Recognition of a Bacterial Pleckstrin Homology Domain by a Helical Minibinder

A surface of aromatic and branched side chains, edged with charges and backbone polar groups, sets a binder two tasks: covering the nonpolar atoms closely and leaving the polar ones a partner or access to water. The Bacterial Pleckstrin homology domain-containing protein from Brevibacillus presents such a surface, here to a 94-residue minibinder. All structures and binding outcomes below are computed predictions, with no measured affinity behind them.

Target sequence: MDVSRTIQFGPSECTLALSGWRAVIAFENRITMPYRFIKHVQVDSFTPEPGTLRMPGTEIPFSSTYAGRFLYGNDWYFLSFERTNHLLLLDLEGHAKYRKIVVQVENPTEIAVTLQQHLLAQHE

Starting binder: NFSKKEIKRLKKLYKELEKKLEEIYEKNKDKMSDFEKEVYKVLYEAVKYALEMKDSKEFEILTQFAVSMMDKLKDSEPFSELGDLEKEIIKAMQ

Structure prediction before any mutation:
Amino acid sequence: MDVSRTIQFGPSECTLALSGWRAVIAFENRITMPYRFIKHVQVDSFTPEPGTLRMPGTEIPFSSTYAGRFLYGNDWYFLSFERTNHLLLLDLEGHAKYRKIVVQVENPTEIAVTLQQHLLAQHE
Amino acid sequence: NFSKKEIKRLKKLYKELEKKLEEIYEKNKDKMSDFEKEVYKVLYEAVKYALEMKDSKEFEILTQFAVSMMDKLKDSEPFSELGDLEKEIIKAMQ
Repeated sequence: MDVSRTIQFGPSECTLALSGWRAVIAFENRITMPYRFIKHVQVDSFTPEPGTLRMPGTEIPFSSTYAGRFLYGNDWYFLSFERTNHLLLLDLEGHAKYRKIVVQVENPTEIAVTLQQHLLAQHE
Repeated sequence: NFSKKEIKRLKKLYKELEKKLEEIYEKNKDKMSDFEKEVYKVLYEAVKYALEMKDSKEFEILTQFAVSMMDKLKDSEPFSELGDLEKEIIKAMQ
């Protein structure tokens, strides 16, 4: 079981926690997201075309590896993954840093279901 | 993928890089910018992970990350000494 990327669920917010070298190359170890800012949750593929993501994050497209903060169009994304399928995708509105989070986690479908339950409890 | 010979050579260069980064930081920590300190910190940590990394794909990811961070520092005066070592690492990746 790889626990280098986990979602910690609180009563009004969840936290993406990164550890190990994955936190290092992403320049980030914790992202806190109030549930009211999470507008859409899905498990899907995400394959950026080479050159469409802008600095400062690190992309290694041949290895399907993306880490850190990226400007995509006019929006800030946080990416942390080493494969392009079965990713947890979170669409955010009102978050201080990011419009979208795309992360590789263990059991992404179970996490997505749990998130949806928290979002429904918030009536948003 | 890196060969076993390439990984062995790169780990030797990583040991040199680890030592050089420690020396640069000790000499320059009071005059480094916040940006330089942040990039130094992640580069140093990546080097330490790479020295113990057994998986060749993860080692390659860490090596490409390390080169990217050295590129960000290469024009910064405290880190001008890294240029030769960066060139050696890039050559060893080929």

The binder initially engages the target through its second and third helices. These cover Trp21, Arg22, Val24 and Ile25 on a target helix, Gly20 and Phe27 in loops, and Thr58, Ile60 and Thr65 on strands. Each trial alters the best design so far and is compared with it. Substitutions always refer to the binder and are discarded unless said to be kept.

1. If the binder undergoes F65S/K72R, its complex with the target is predicted to form far less readily. Binder Phe65, on the third helix, rests against the target's Ile25, Phe27 and Thr58, whereas Lys72 has no persistent contact. The variant has no reliable docking position. Trading a broad ring for a small polar group is the likelier cause, although the substitutions are not tested separately.

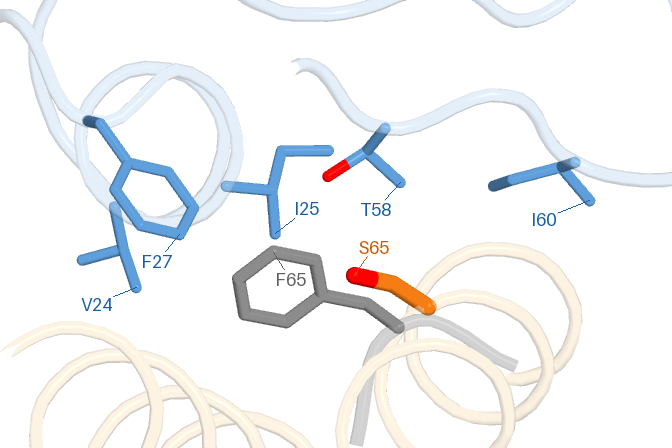
F65S beside target Ile25, Phe27 and Thr58, with the old side chain gray, the new one orange and target residues blue. The close-ups each come from a single predicted structure, whose polar contacts are dashed; the text counts only contacts that most of the models share.

2. Judged against the best design so far, the L62M/F65M variant's predicted hold on the target is much looser. Binder Leu62 lies against target Trp21, one helical turn from Phe65. Methionine keeps both positions nonpolar, yet no dependable binding geometry emerges, suggesting that shape matters as well as hydrophobicity at one or both.

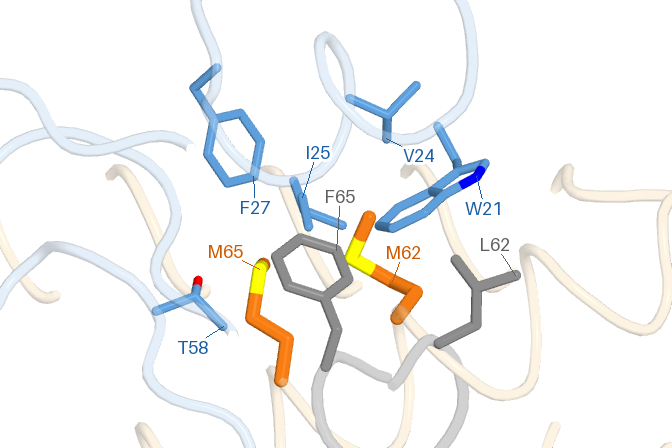
L62M and F65M near target Trp21, Ile25 and Phe27.

3. The V42L/M53D/E58V/F65W variant is expected to bind far worse than the best design so far. In the binder, Val42 on the second helix touches target Val24 and Phe27, Met53 in a loop grazes Trp21, and Glu58 on the third helix meets Trp21 while forming a salt bridge with Arg22. The variant enlarges two packing residues, removes that bridge and adds a charge near Trp21. Its placement is uncertain, and no single cause can be assigned.

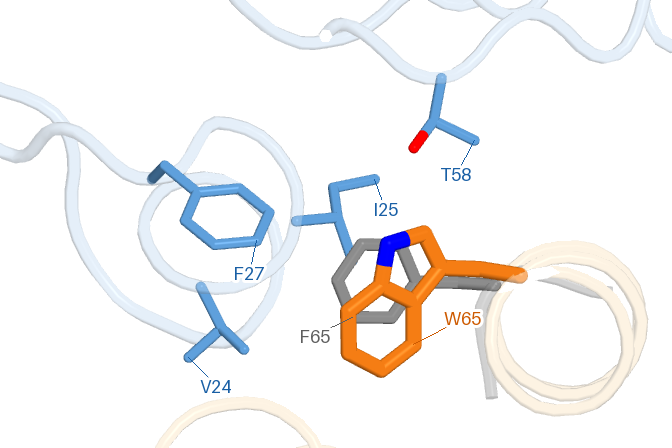
F65W near target Val24, Ile25 and Phe27, with the variant laid onto the earlier design's pose.

4. E45Y/Y49L pushes predicted binding sharply downward. Both positions lie on the binder's second helix, where Glu45 contacts target Val24 and Tyr49 spans Gly20, Trp21 and Val24. The model cannot position this variant with confidence. Glycine leaves backbone exposed for a flat ring to cover, and a new tyrosine one turn away may be unable to take over that role.

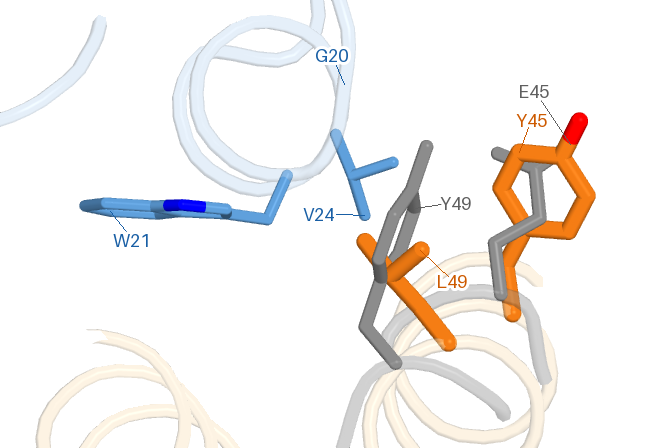
E45Y and Y49L beside target Gly20, Trp21 and Val24.

5. With E60M/S68Q, the complex is predicted to form far more readily. Neither original residue, both on the third helix, holds a lasting contact. The new Met60 brushes target Ile60 and Ser63, while Gln68 hydrogen-bonds to the backbone of target Glu59. Glutamine plausibly reaches a strand that serine is too short to meet, and methionine suits nonpolar neighbors better than a carboxylate does. Their shares of the gain are unknown, and both are kept.

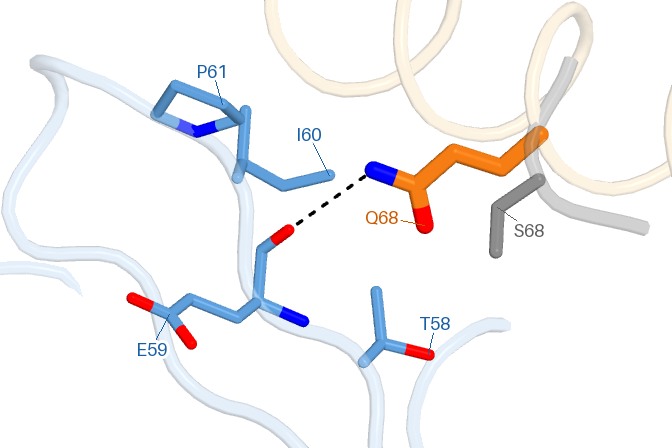
S68Q beside target Thr58, Glu59, Ile60 and Pro61.

6. The E38K/M69Q variant's modelled hold is firmer than that of the best design so far. Binder Glu38 and Met69 both lean on target Phe27, from the second and third helices respectively. Afterward, Lys38 has no regular contact and Gln69 only skims the ring, while binder Phe65 gains a contact with target Val24. A small resettling may help, but the contacts do not clearly explain the improvement. Both substitutions are kept.

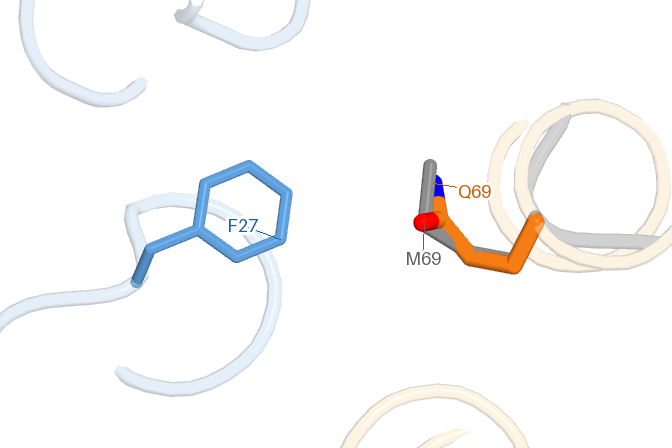
M69Q beside target Phe27.

7. Next to the best design so far, E45A/E58K/I61A/K72L is predicted to bind far worse. Binder Ile61, on the third helix, bridges target Trp21 and Ile60, and Lys72 now lightly touches Phe27. The alanines remove packing surface there and at Val24, while lysine puts a positive charge where Glu58 pairs with target Arg22. Lost packing and repulsion could both contribute, but no well-defined complex remains to distinguish them.

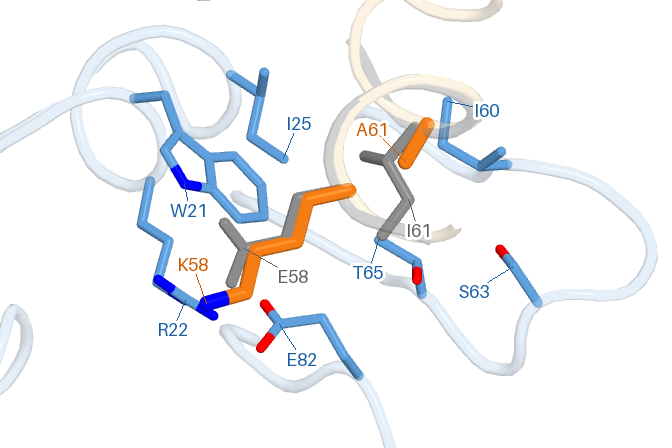
I61A and E58K near target Trp21, Arg22 and Ile60, with the variant laid onto the earlier design's pose.

8. V42L/E58I/I61M/L62W drives computed binding steeply downward. Binder residues 58, 61 and 62 all border target Trp21, so its surroundings are remade at once, while Leu42 adds bulk where valine meets Val24 and Phe27. No trustworthy arrangement results. Crowding is a reasonable inference, and a more hydrophobic face evidently does not ensure a fit.

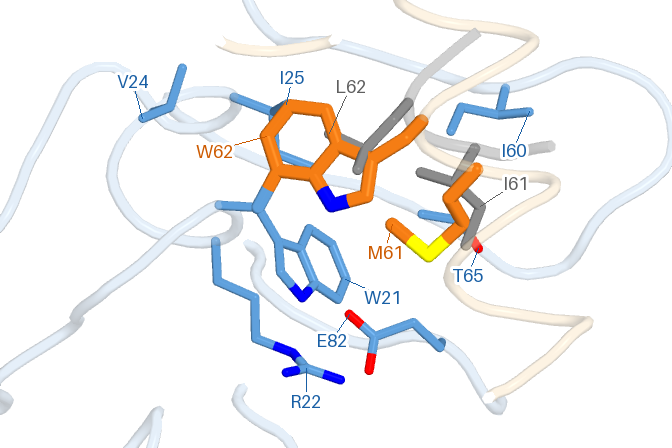
I61M and L62W near target Trp21, Ile25 and Ile60.

9. If the binder undergoes E58D/Q64E, the complex is expected to form about as readily. The shorter Asp58 still touches target Trp21 but loses the salt bridge to Arg22. Glu64, on the third helix, lies against target Ile60 just as glutamine does, and binder Ile61 picks up target Ser63. The bridge appears dispensable, perhaps because water competes for both charges.

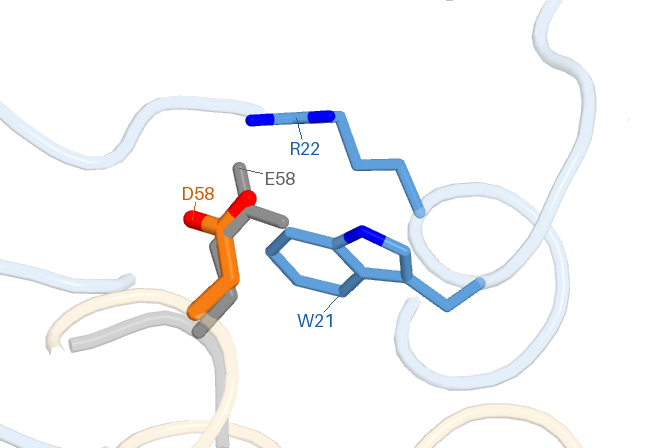
E58D beside target Trp21 and Arg22.

10. The Q64E/E77P variant's predicted hold is neither appreciably firmer nor looser than that of the best design so far. Position 64 again retains target Ile60, probably through the methylene groups that glutamine and glutamate share. Position 77, in a binder loop, makes no sustained contact as either glutamate or proline.

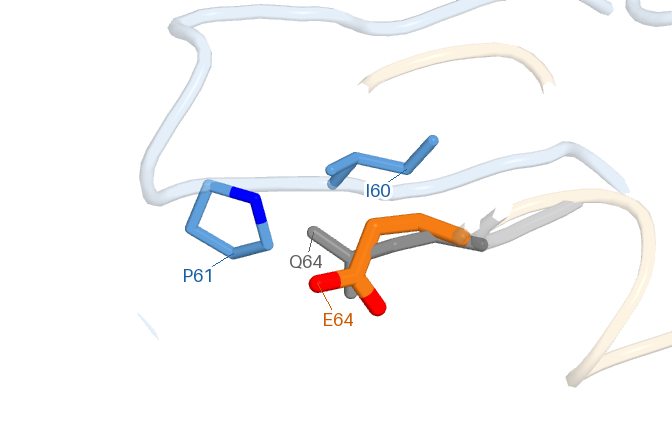
Q64E beside target Ile60 and Pro61.

11. Y49T/M53I/E58D/Q68E is modelled to bind far worse than the best design so far, and its docking is unresolved. Threonine cannot match the spread of binder Tyr49 over target Gly20, Trp21 and Val24, and Ile53 alters a marginal contact with Trp21. Glu68 lacks the amide donor with which Gln68 may bond to the backbone of target Glu59, and it brings two acids together. Since E58D is tolerated in trial 9, suspicion falls mainly on positions 49 and 68.

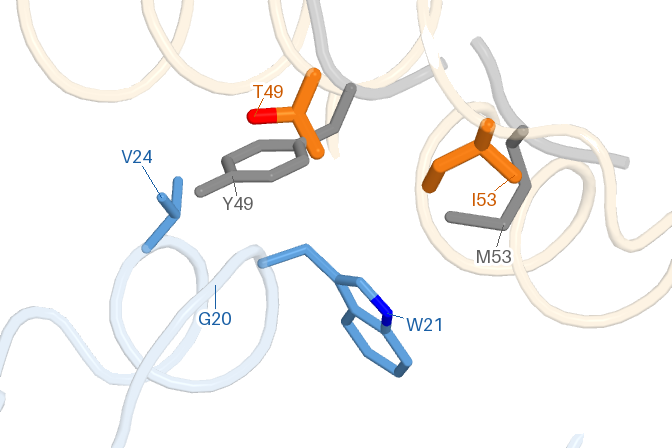
Y49T and M53I near target Gly20, Trp21 and Val24.

12. Y14F/V42A/E58D/Q64E pushes predicted binding upward. Position 14, on the first helix, stays out of the interface. Ala42 gives up target Val24 but retains Phe27, which binder Lys38 now also contacts. Asp58 and Glu64 behave as in trial 9, with the salt bridge lost and binder Ile61 reaching target Ser63. That pair is neutral by itself, so the gain probably involves V42A, Y14F or both; a smaller residue 42 may let Phe27 settle closer. All four substitutions are kept.

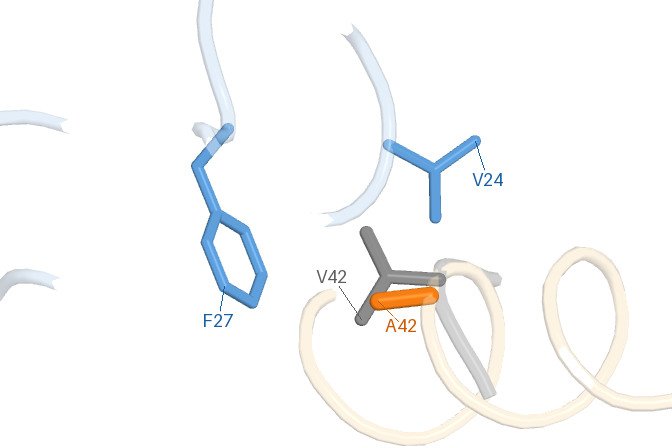
V42A beside target Val24 and Phe27.

13. After M53V/D58E/L62F/F65Y, the complex is predicted to form much less readily, with no settled geometry. Glu58 restores an earlier residue, and Val53 changes only a glancing contact with target Trp21. The likelier difficulties are a rigid ring replacing binder Leu62 against Trp21, and a hydroxyl added where binder Phe65 meets target Ile25, Phe27 and Thr58. Burying a hydroxyl without a partner is generally costly.

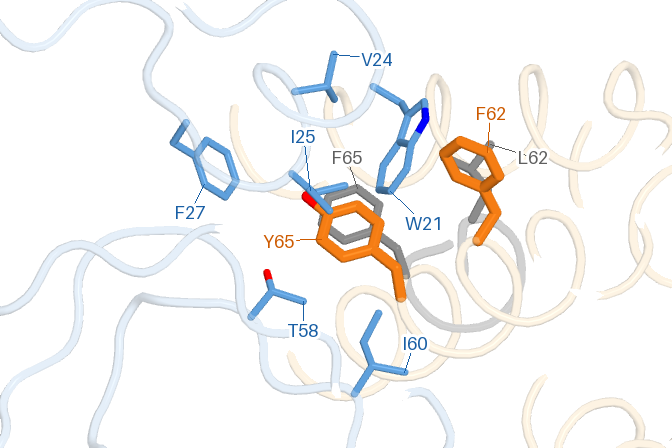
F65Y and L62F near target Trp21, Ile25, Phe27 and Thr58.

14. Against the best design so far, the K38Y/L62K variant's computed hold is far looser. Tyrosine replaces a flexible chain lying on target Phe27, and lysine puts a charge where binder Leu62 covers target Trp21. No credible binding mode is found. The cost of shielding that charge from water is a plausible reason, though the new ring may also interfere.

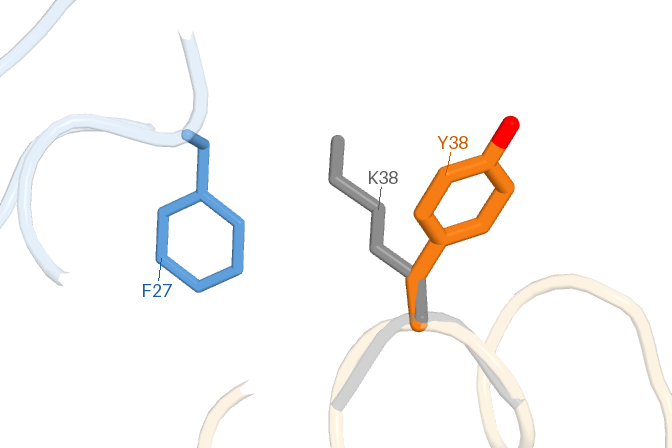
K38Y beside target Phe27, with the variant laid onto the earlier design's pose.

15. The A42V/Y49I/L62N/E64M variant is predicted to bind much worse than the best design so far. Valine returns beside target Phe27, and methionine replaces the glutamate on target Ile60. Meanwhile target Trp21 loses two nonpolar partners in their original form, as the Tyr49 ring becomes a branched chain and Leu62 a polar amide. These last changes may well explain why the binder can no longer be placed reliably.

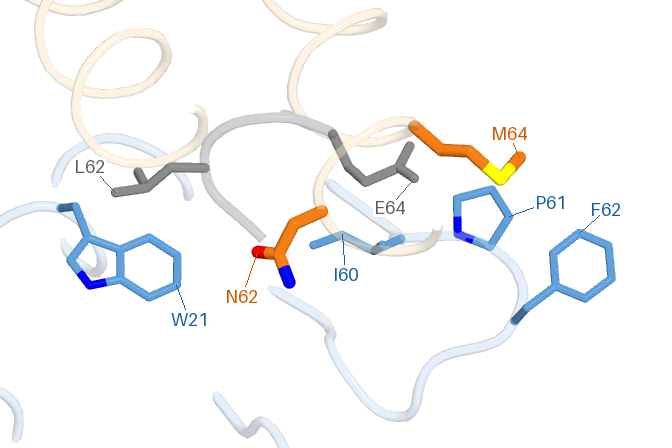
E64M and L62N near target Trp21, Ile60 and Phe62.

16. E45R/Y49A moves predicted binding downward, though the complex remains defined. Arg45 still lies on target Val24, and binder Glu64 gains target Phe62. Ala49, however, loses Gly20 and Val24 and scarcely reaches Trp21, which probably accounts for the decline. Larger replacements at 49 fare worse in earlier trials, so their shapes or their accompanying substitutions must matter too.

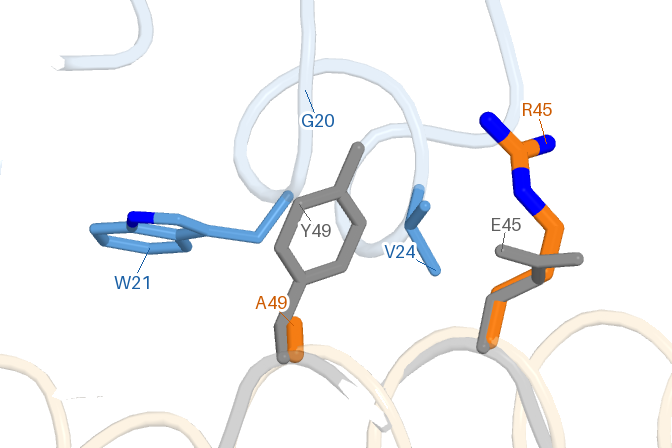
Y49A and E45R beside target Gly20, Trp21 and Val24.

17. With E45D/Y49F/D58Y/I61Y, the complex is expected to form far less readily. Asp45 and Phe49 preserve their predecessors' contacts, and Tyr58 keeps target Trp21 while adding a hydrogen bond to Arg22. Binder Ile61 by now touches target Trp21, Ser63, Thr65 and Glu82; tyrosine retains all but Thr65. The binder shifts, and its Lys57 loses a hydrogen bond to the backbone of target Glu82. The two added rings may displace the third helix, outweighing the new bond.

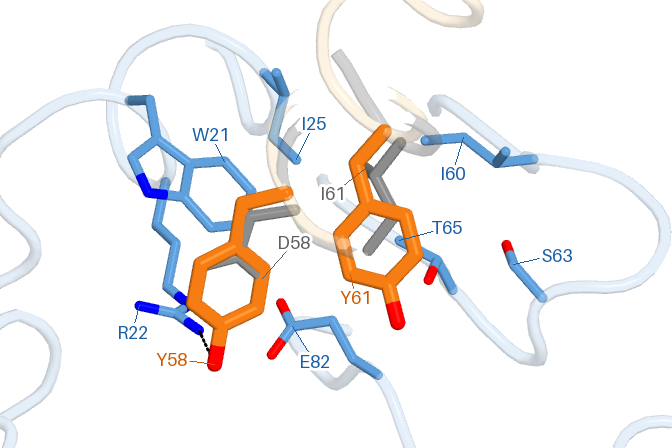
I61Y and D58Y near target Trp21, Arg22, Thr65 and Glu82.

18. The K38F/K57Y/M60F/I61K variant's predicted hold is far looser than that of the best design so far. Rings replace three flexible binder residues: Lys38 on target Phe27, Lys57 at the backbone of target Glu82, and Met60, which now rests on target Phe62. Lysine also introduces a charge into the position beside Trp21 that Ile61 fills. Either bulk or charge could be responsible, as the variant's placement is too uncertain to interpret.

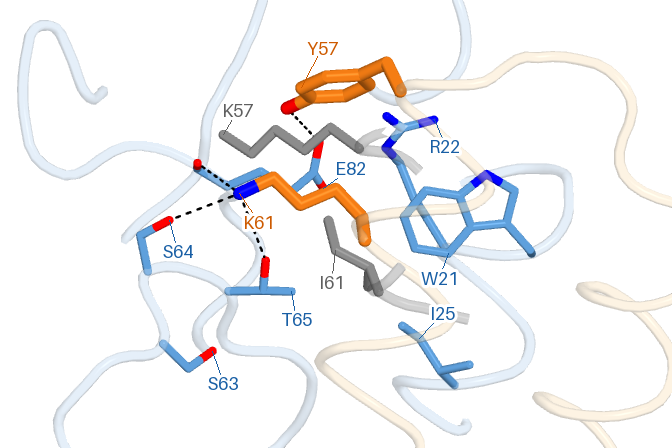
I61K and K57Y near target Trp21, Ser63, Thr65 and Glu82.

The best design overall comes from trial 12 and carries Y14F/E38K/V42A/E58D/E60M/Q64E/S68Q/M69Q. It is predicted to bind far better than the starting design, through a confidently modelled interface.

Final binder: NFSKKEIKRLKKLFKELEKKLEEIYEKNKDKMSDFEKKVYKALYEAVKYALEMKDSKDFMILTEFAVQQMDKLKDSEPFSELGDLEKEIIKAMQ

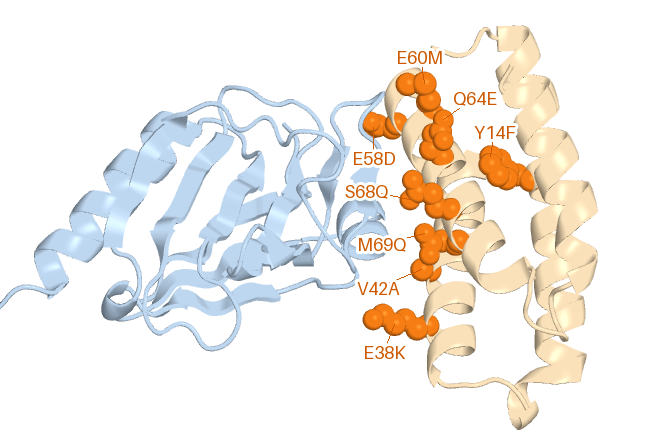
The whole final complex, with the target pale blue, the binder pale orange and side chains that differ from the start shown as orange spheres.

The predictions favor a closely fitted nonpolar center. On the binder, this means the Tyr49 ring across target Gly20, Trp21 and Val24, branched Ile61 and Leu62 around Trp21, and Phe65 against Ile25, Phe27 and Thr58. Every variant that alters one of these four is predicted to bind less well, although each carries other substitutions too.

Around that center, the favored binder has a small Ala42 and a flexible Lys38 beside target Phe27, Met60 against target Phe62, and Gln68 and Lys57 reaching the backbone of target Glu59 and Glu82, respectively. Binder position 64 accepts glutamine or glutamate against target Ile60, and position 58 accepts either acid, with no apparent need for a salt bridge to Arg22. The predictions argue against shrinking the central side chains, replacing them with polar or charged groups, or crowding Trp21 and Phe27 with additional bulk.